# Minibinder design against ribonuclease VapC

The target is ribonuclease VapC from Actinomycetota.

Target sequence: MADLVVVDTDLVIDFLRGVGPGARLVRELIVSHRLRITAVTAFELRVGTDFLARRDVILRLTRLRTFPLDAASALRAGAVAASLRGAGQDIGLADCMQAGICLNHDLPFATRNRKHFNRVEGLRLLDVAAG

Starting binder sequence: MIVVRITSQAGDVVEVSAPKDRDETFDARLDGRPMTVRLEYDEERDAVRVTVNLDGDVSSYTVPRREAGRNLALIPMGPDGEDEVLTVKVEISD

Here is the predicted structure of the unmutated complex.
Amino acid sequence: MADLVVVDTDLVIDFLRGVGPGARLVRELIVSHRLRITAVTAFELRVGTDFLARRDVILRLTRLRTFPLDAASALRAGAVAASLRGAGQDIGLADCMQAGICLNHDLPFATRNRKHFNRVEGLRLLDVAAG
Amino acid sequence: MIVVRITSQAGDVVEVSAPKDRDETFDARLDGRPMTVRLEYDEERDAVRVTVNLDGDVSSYTVPRREAGRNLALIPMGPDGEDEVLTVKVEISD
């Protein structure tokens, strides 16, 4: 009955590399069946430098755990981007998409980038200790 | 010499070792399930490729020397169709 947690790309990379607080957090969330990621994270993992060395782990991790950037999430992400741009507090499109997906599902988001994501109204952030 | 230690969530341990100049495959059991471990050293990249077949679920992980000694992870599909996490630790000595 524990809540699902959406995890930012940097924390997944910590897990793949076996270092930092993301390594423990992601492991715990996989074991407890609470880990989720977004299509943005899946894309970033495929582009990233870890893919060739860790292909099987990445494919296994992304299977059945990835929320799409569907119409509802994309419109929510767009609203986030428009609001922040109007306030001069733009956080970048990828981060807006992460936020929009999390808001659409009403789920907490785990990230080390509190500076950017604290700007997003209504987004619940999970505290992540620095490693 | 390459030493690889694989630890299950339940705490069972398989440890294998091979020289760097020879690819080797080992038969073992992890939590009662048949497992094979294949070690391949890539001299150009100074990395070990670890291939694990756990009861038919095959996965691999490439571990460069800079990541030796870390507790890395594999995510095989368990017998109930749910993922489990294995800890993989690689040591490389010359």

All structures and binding effects described here are computed predictions, not measurements.

## The F15 patch and nearby loops

Design 1 makes the swap V85L on binder strand 8, where valine rests against the target's R27, I30 and V31. It is predicted to bind more tightly and becomes the best design so far. Leucine keeps R27 and I30 and trades V31 for the target's F15, so its extra reach probably helps cover that hydrophobic ring.

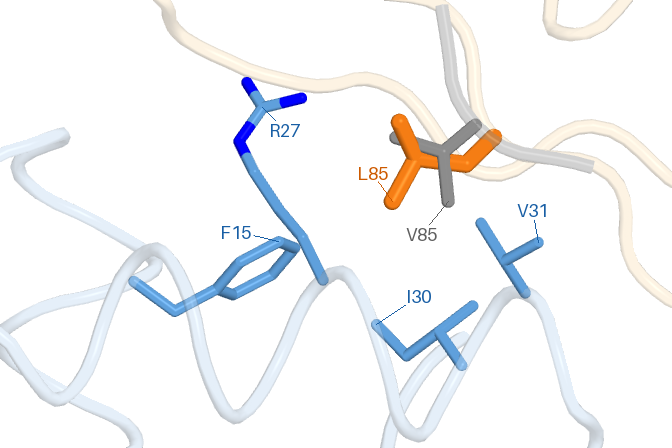
V85L beside target F15, R27, I30 and V31, with the old side chain gray, the new one orange and target residues blue. Dashes in these pictures mark polar contacts in a single prediction; the text counts only contacts that most of the models share.

Design 2 adds S59Y and R70H. The serine lies against target D56, while the arginine hydrogen-bonds to the backbone of target R17 and touches V19. The pair underperforms in silico and is dropped. Tyrosine only grazes D56, histidine keeps the arginine's contacts and adds target G18, and salt bridges to target R60 and R63 disappear. Those losses may matter, but neither swap can be singled out.

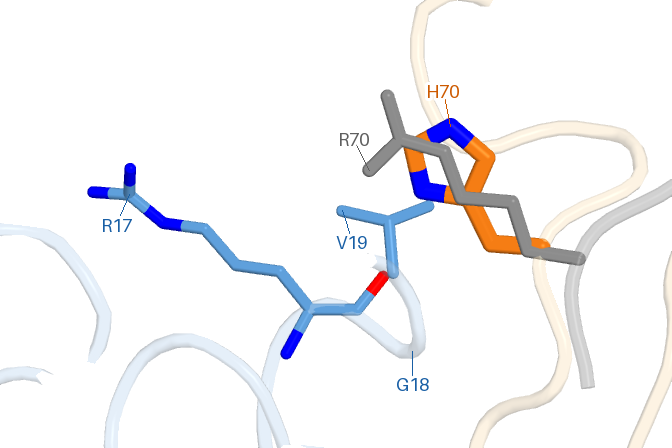
R70H with target R17, G18 and V19.

Design 3 combines Q9I, at a loop residue touching target V31, with L72E, at a strand 7 residue lying against target R17. Together they are expected to hurt greatly. No reliable bound arrangement emerges, leaving no contacts to explain the result.

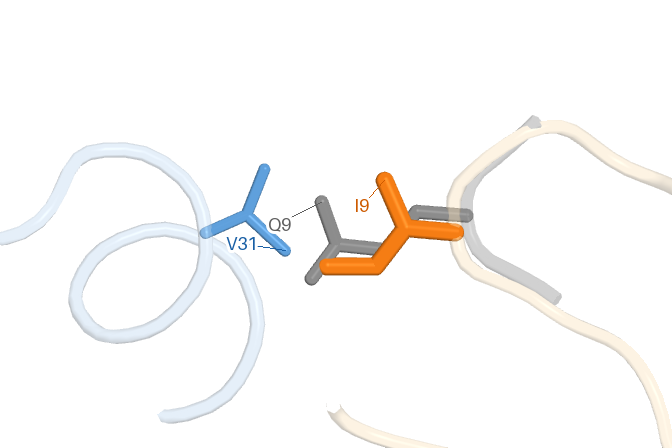
Q9I near target V31, with the variant laid onto the earlier design's pose.

Design 4 tries N71D in a binder loop, where the asparagine's backbone hydrogen-bonds to target R27. Predicted binding is about the same, and the swap is not kept. Aspartate only brushes target G18 and R27, so its charge seems to find no firm partner.

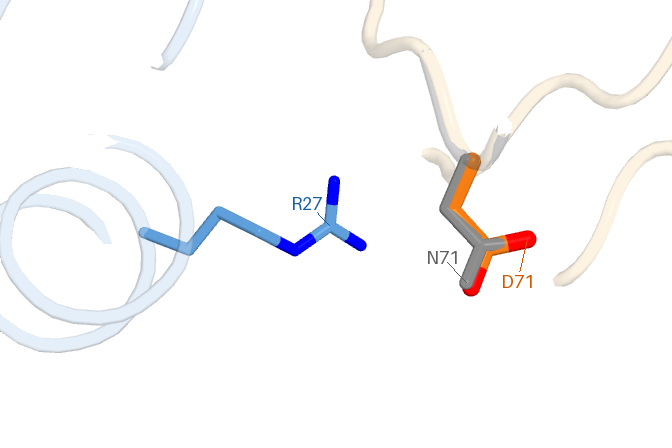
N71D next to target R27.

In design 5, L85M replaces the leucine that contacts target F15, R27 and I30. The swap is expected to reduce affinity, so leucine stays. Methionine retains F15 and R27 but loses I30, suggesting that an unbranched, flexible chain fills this patch less well.

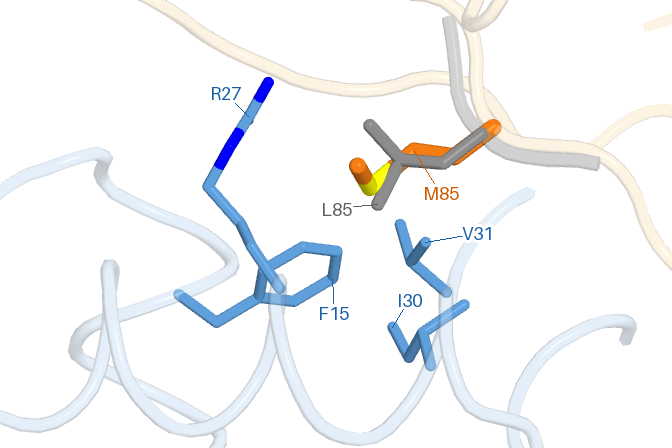
L85M among target F15, R27, I30 and V31.

Design 6 makes A73F on strand 7, where alanine sits against target F15. It underperforms the best design so far in silico. The ring touches both F15 and target R27, while binder N71 and T87 lose their hydrogen bonds to R27. The added packing may not repay the disturbance around that arginine.

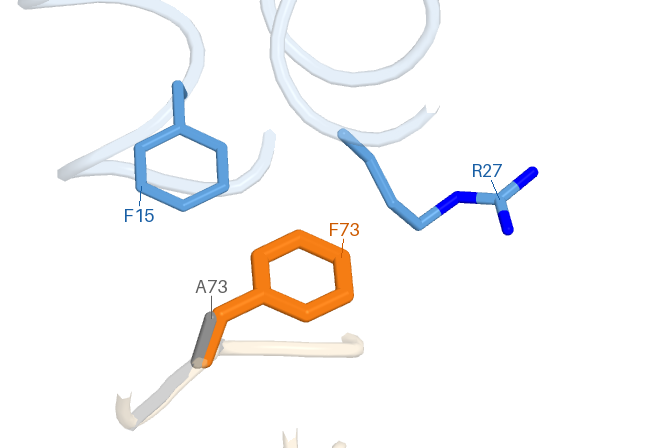
A73F with target F15 and R27.

Design 7 puts a ring in place of the leucine facing target F15, R27 and I30, through L85F. It is predicted to bind far more weakly. Phenylalanine touches the same residues, but binder Q9 loses target V31 and binder E82 loses target H33. A bulky, rigid group here probably displaces the neighboring parts of the interface.

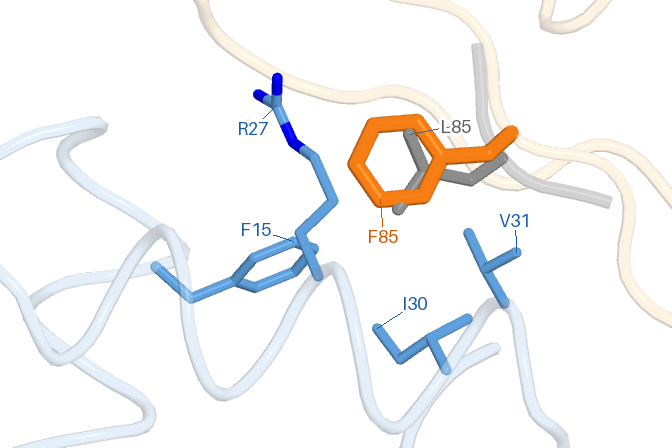
L85F among target F15, R27, I30 and V31.

## The strands facing target D56, V57 and R60

Design 8 pairs L72F with I75F on strand 7. The leucine touches target R17; the isoleucine nestles among target F15, V57, R60 and L61 and hydrogen-bonds to R60 through its backbone. The combination is predicted to impair binding severely. Both rings keep the old contacts, and binder F75 reaches target I30 as binder L85 loses it. Crowding is plausible, though the two swaps are not tested separately.

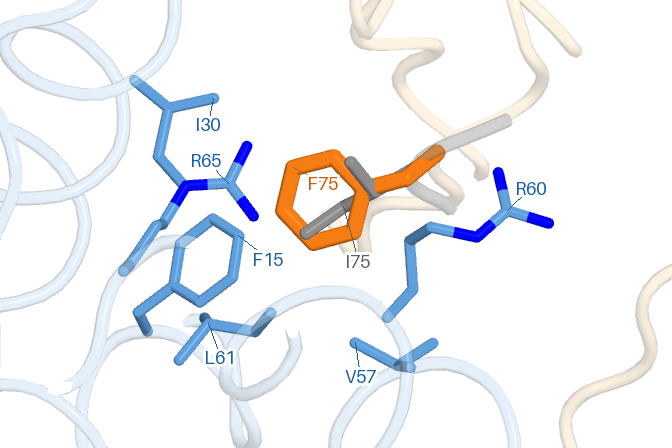
I75F with target F15, I30, V57, R60, L61 and R65.

Design 9 brings in S59N and L74K, where serine rests on target D56 and leucine just skims target V57. It underperforms by a wide margin in silico. The complex cannot be modelled with confidence, so the cause is uncertain, although a lysine could be unwelcome near this arginine-rich helix.

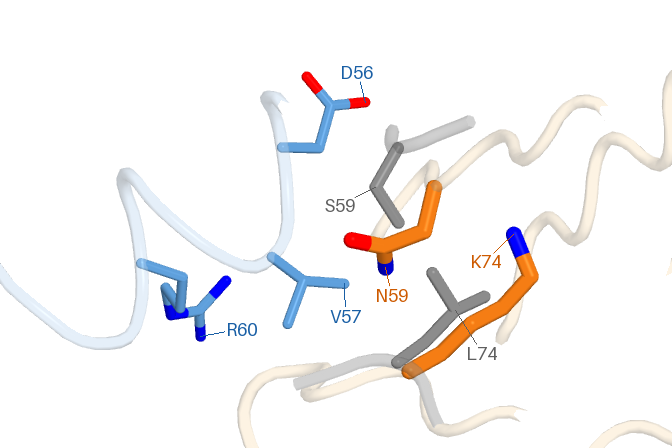
S59N and L74K near target D56, V57 and R60.

Design 10 uses S59G to remove the side chain lying against target D56. The computed outcome is essentially unchanged, and serine is retained. Glycine hardly meets D56, and binder N71 loses its hydrogen bond to target R27, which suggests that neither contact contributes much.

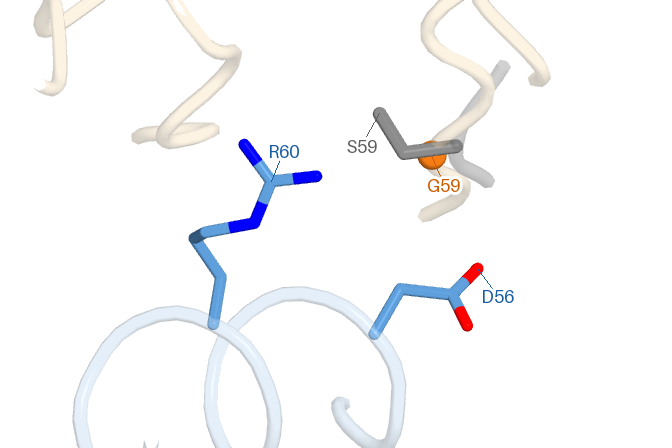
S59G beside target D56 and R60.

Design 11 shortens two side chains with Q9A and I75V. The glutamine touches target V31, and the isoleucine contacts target F15, V57, R60 and L61. These swaps are expected to reduce affinity sharply. Alanine makes no lasting contact, and valine holds only R60, backbone hydrogen bond included. Lost hydrophobic packing is a likely cause, with each swap's share unknown.

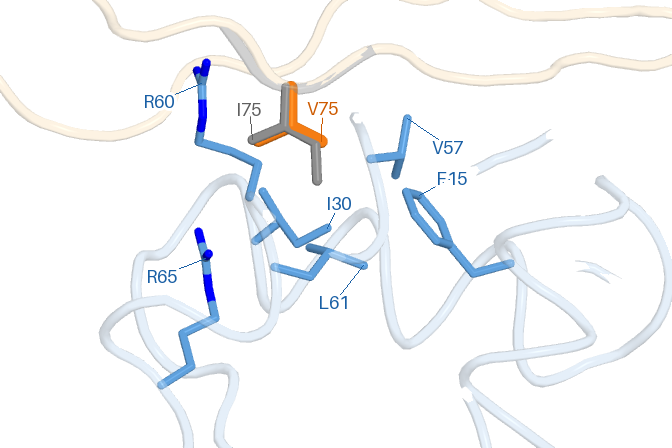
I75V with target F15, I30, V57, R60, L61 and R65.

Design 12 changes strand 7 with P76M and M77L. Both old residues graze target R60, and the methionine also brushes target R63. The pair is predicted to improve binding and joins V85L in the best design so far. The new residues still only skim R60, while contacts elsewhere with target F15, D56 and R63 are lost, so the contacts do not explain the gain. Replacing proline restores a backbone NH and might let the strand settle better, but that swap is not isolated.

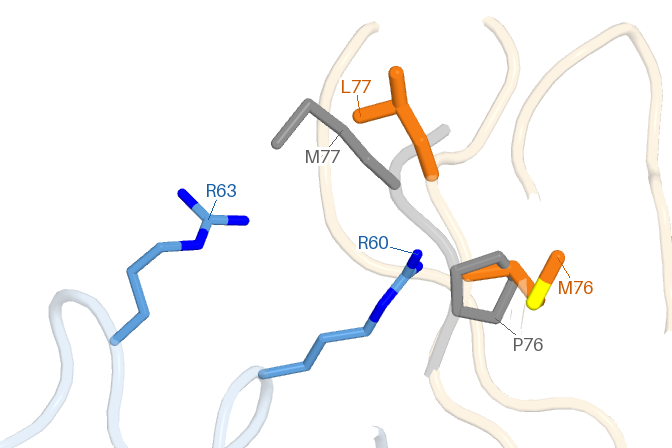
P76M and M77L near target R60 and R63.

## The hydrophobic patch and its charged rim

Design 13 carries L74W and L85E. The first leucine lightly touches target V57, and the second lies against target F15, R27 and I30. This design is predicted to bind much more weakly, and it has no dependable placement on the target. Burying a carboxylate beside F15 and I30 would probably be costly, though the bulky tryptophan may also contribute.

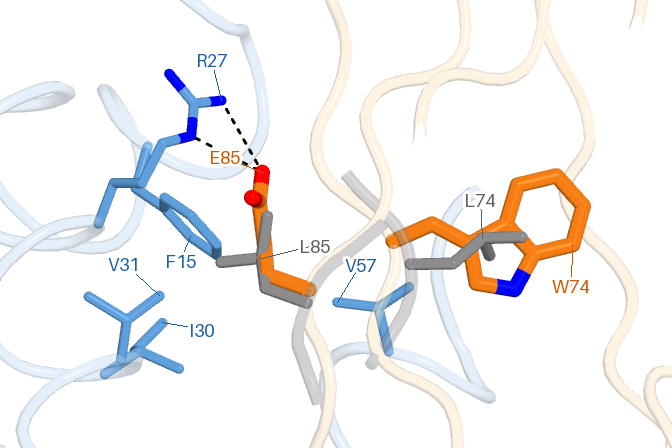
L74W and L85E with target F15, R27, I30, V31 and V57.

Design 14 makes D83P on strand 8, where aspartate forms a salt bridge with target R65. The swap is expected to hurt badly. Proline merely rests against R65, and binder E82 takes up a salt bridge to it while losing its hydrogen bond to target H33. Both the missing charge and proline's constraint on the strand could be responsible.

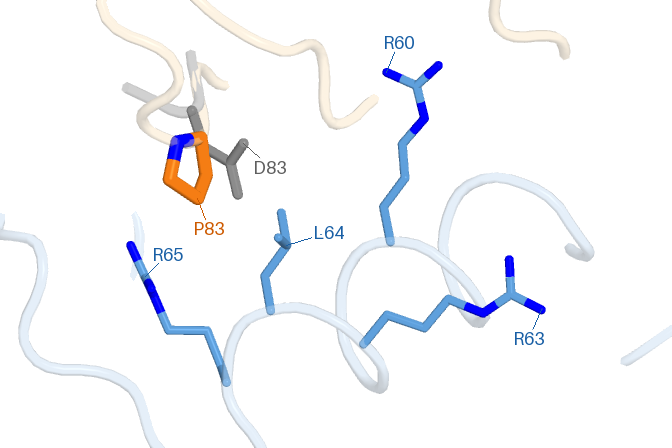
D83P beside target R60, R63, L64 and R65.

In design 15, A73Y enlarges the alanine that touches target F15. It performs about as well in silico as the best design so far and is not adopted. Tyrosine contacts F15 and target R27, and binder T87 loses its hydrogen bond to R27. A ring can evidently fit here; the milder result than with phenylalanine may reflect the hydroxyl or the swaps adopted in between.

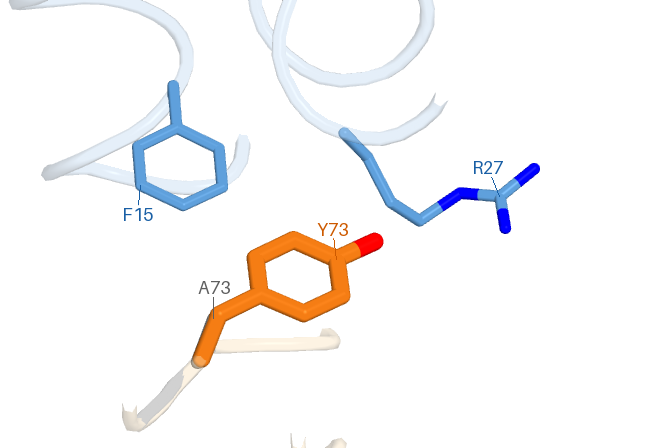
A73Y with target F15 and R27.

Design 16 applies N71D to the current binder, whose asparagine only brushes target G18 and R27. No real change in affinity is expected, and asparagine stays. Aspartate makes the same faint contacts, consistent with a peripheral position.

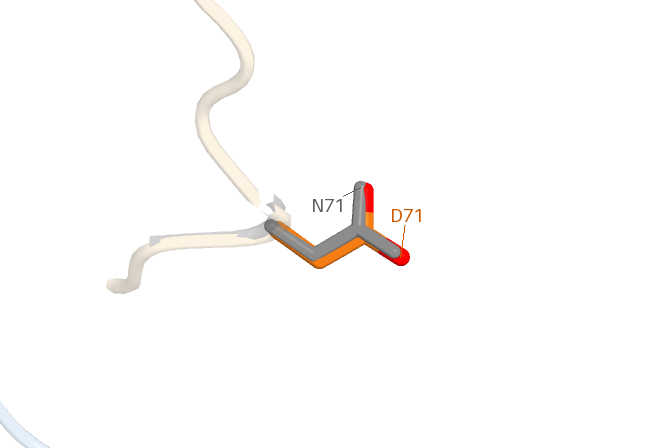
N71D, with no target residue close enough to be drawn.

Design 17 combines A73T, at the alanine against target F15, with D83K, at the aspartate paired with target R65. The two are predicted to impair binding greatly. Threonine keeps F15 and hydrogen-bonds to target R27, while lysine lies against target L64 with no salt bridge. Binder L85 loses F15, and a contact with target V31 and the hydrogen bond to target H33 also go. A positive charge among the target's arginines is a likely problem, but threonine may share the blame.

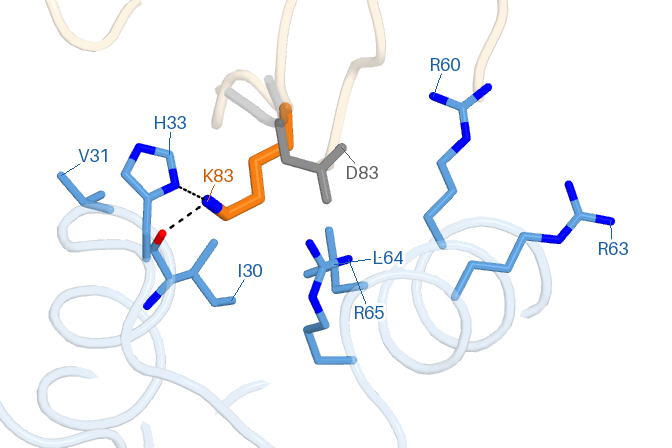
D83K with nearby target residues including H33, R60, R63, L64 and R65.

## The binder's loop and strand near target R54

Design 18 makes A68S at a loop position with no persistent target contact. Predicted binding stays level, and alanine is kept. Serine does not engage the target either, which probably explains the indifference.

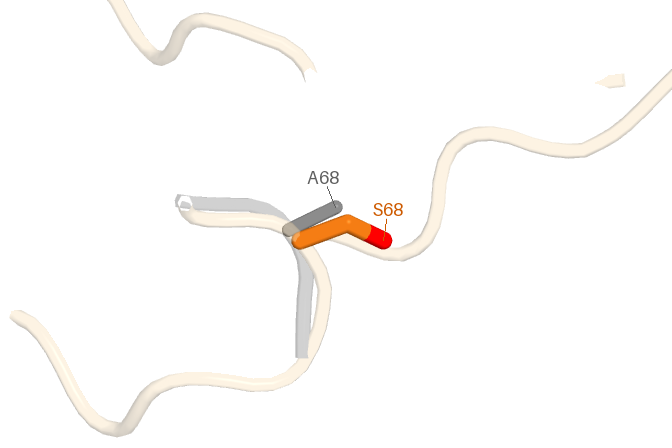
A68S, with no target residue near enough to show.

Design 19 makes Y61L on strand 6. The tyrosine hydrogen-bonds to target R54 and the backbone of target L16, and lies against R54 and target V57. The swap outperforms the best design so far in silico and is kept. Leucine retains only the packing against R54, so the contacts do not account for the gain. A smaller side chain might let the strand sit more comfortably against the helix.

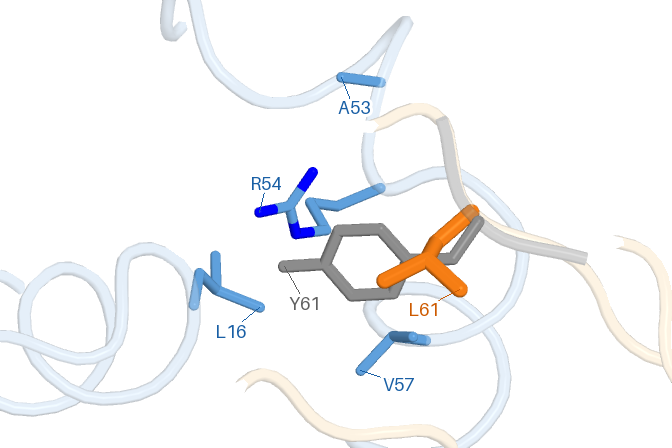
Y61L with target L16, A53, R54 and V57.

## The whole interface

Design 19 is the overall best. It carries V85L, P76M, M77L and Y61L and is predicted to bind far more tightly than the starting binder.

Final sequence: MIVVRITSQAGDVVEVSAPKDRDETFDARLDGRPMTVRLEYDEERDAVRVTVNLDGDVSSLTVPRREAGRNLALIMLGPDGEDELLTVKVEISD

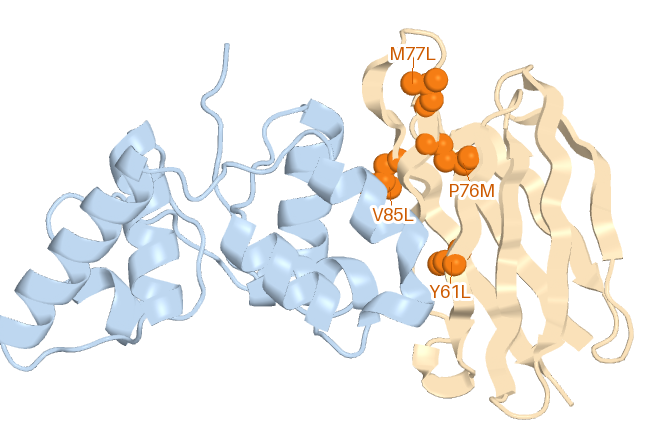
The final complex, with the target pale blue, the binder pale orange and side chains that differ from the start as orange spheres.

The predictions favor medium-sized, branched hydrophobic side chains over the target's patch of F15, I30, V57 and L61. The clearest case is binder position 85, where leucine beats valine, methionine and phenylalanine. Isoleucine appears to suit binder position 75, although its replacements come only in paired swaps, and alanine suffices at 73. Leucine is favored over tyrosine at binder position 61, as is the pair M76 and L77 over the original residues.

Around this patch, the favored design meets target arginines with acidic residues: binder D83 pairs with target R65, binder D57 with target R60, and binder E67 with target R54. Of these, only D83 is tested. Backbone hydrogen bonds from binder V58, S60 and T62 hold strand 6 along the target's helix, while binder positions 68 and 71 seem to matter little.

The predictions argue against proline at binder position 83 and phenylalanine at 73 or 85. Less certainly, because the evidence comes from combined swaps, they also disfavor a positive charge at 83, a negative charge at 85, and a larger or smaller side chain at 75. Overall, they favor side chains that fit without disturbing their neighbors over those that simply touch more of the target.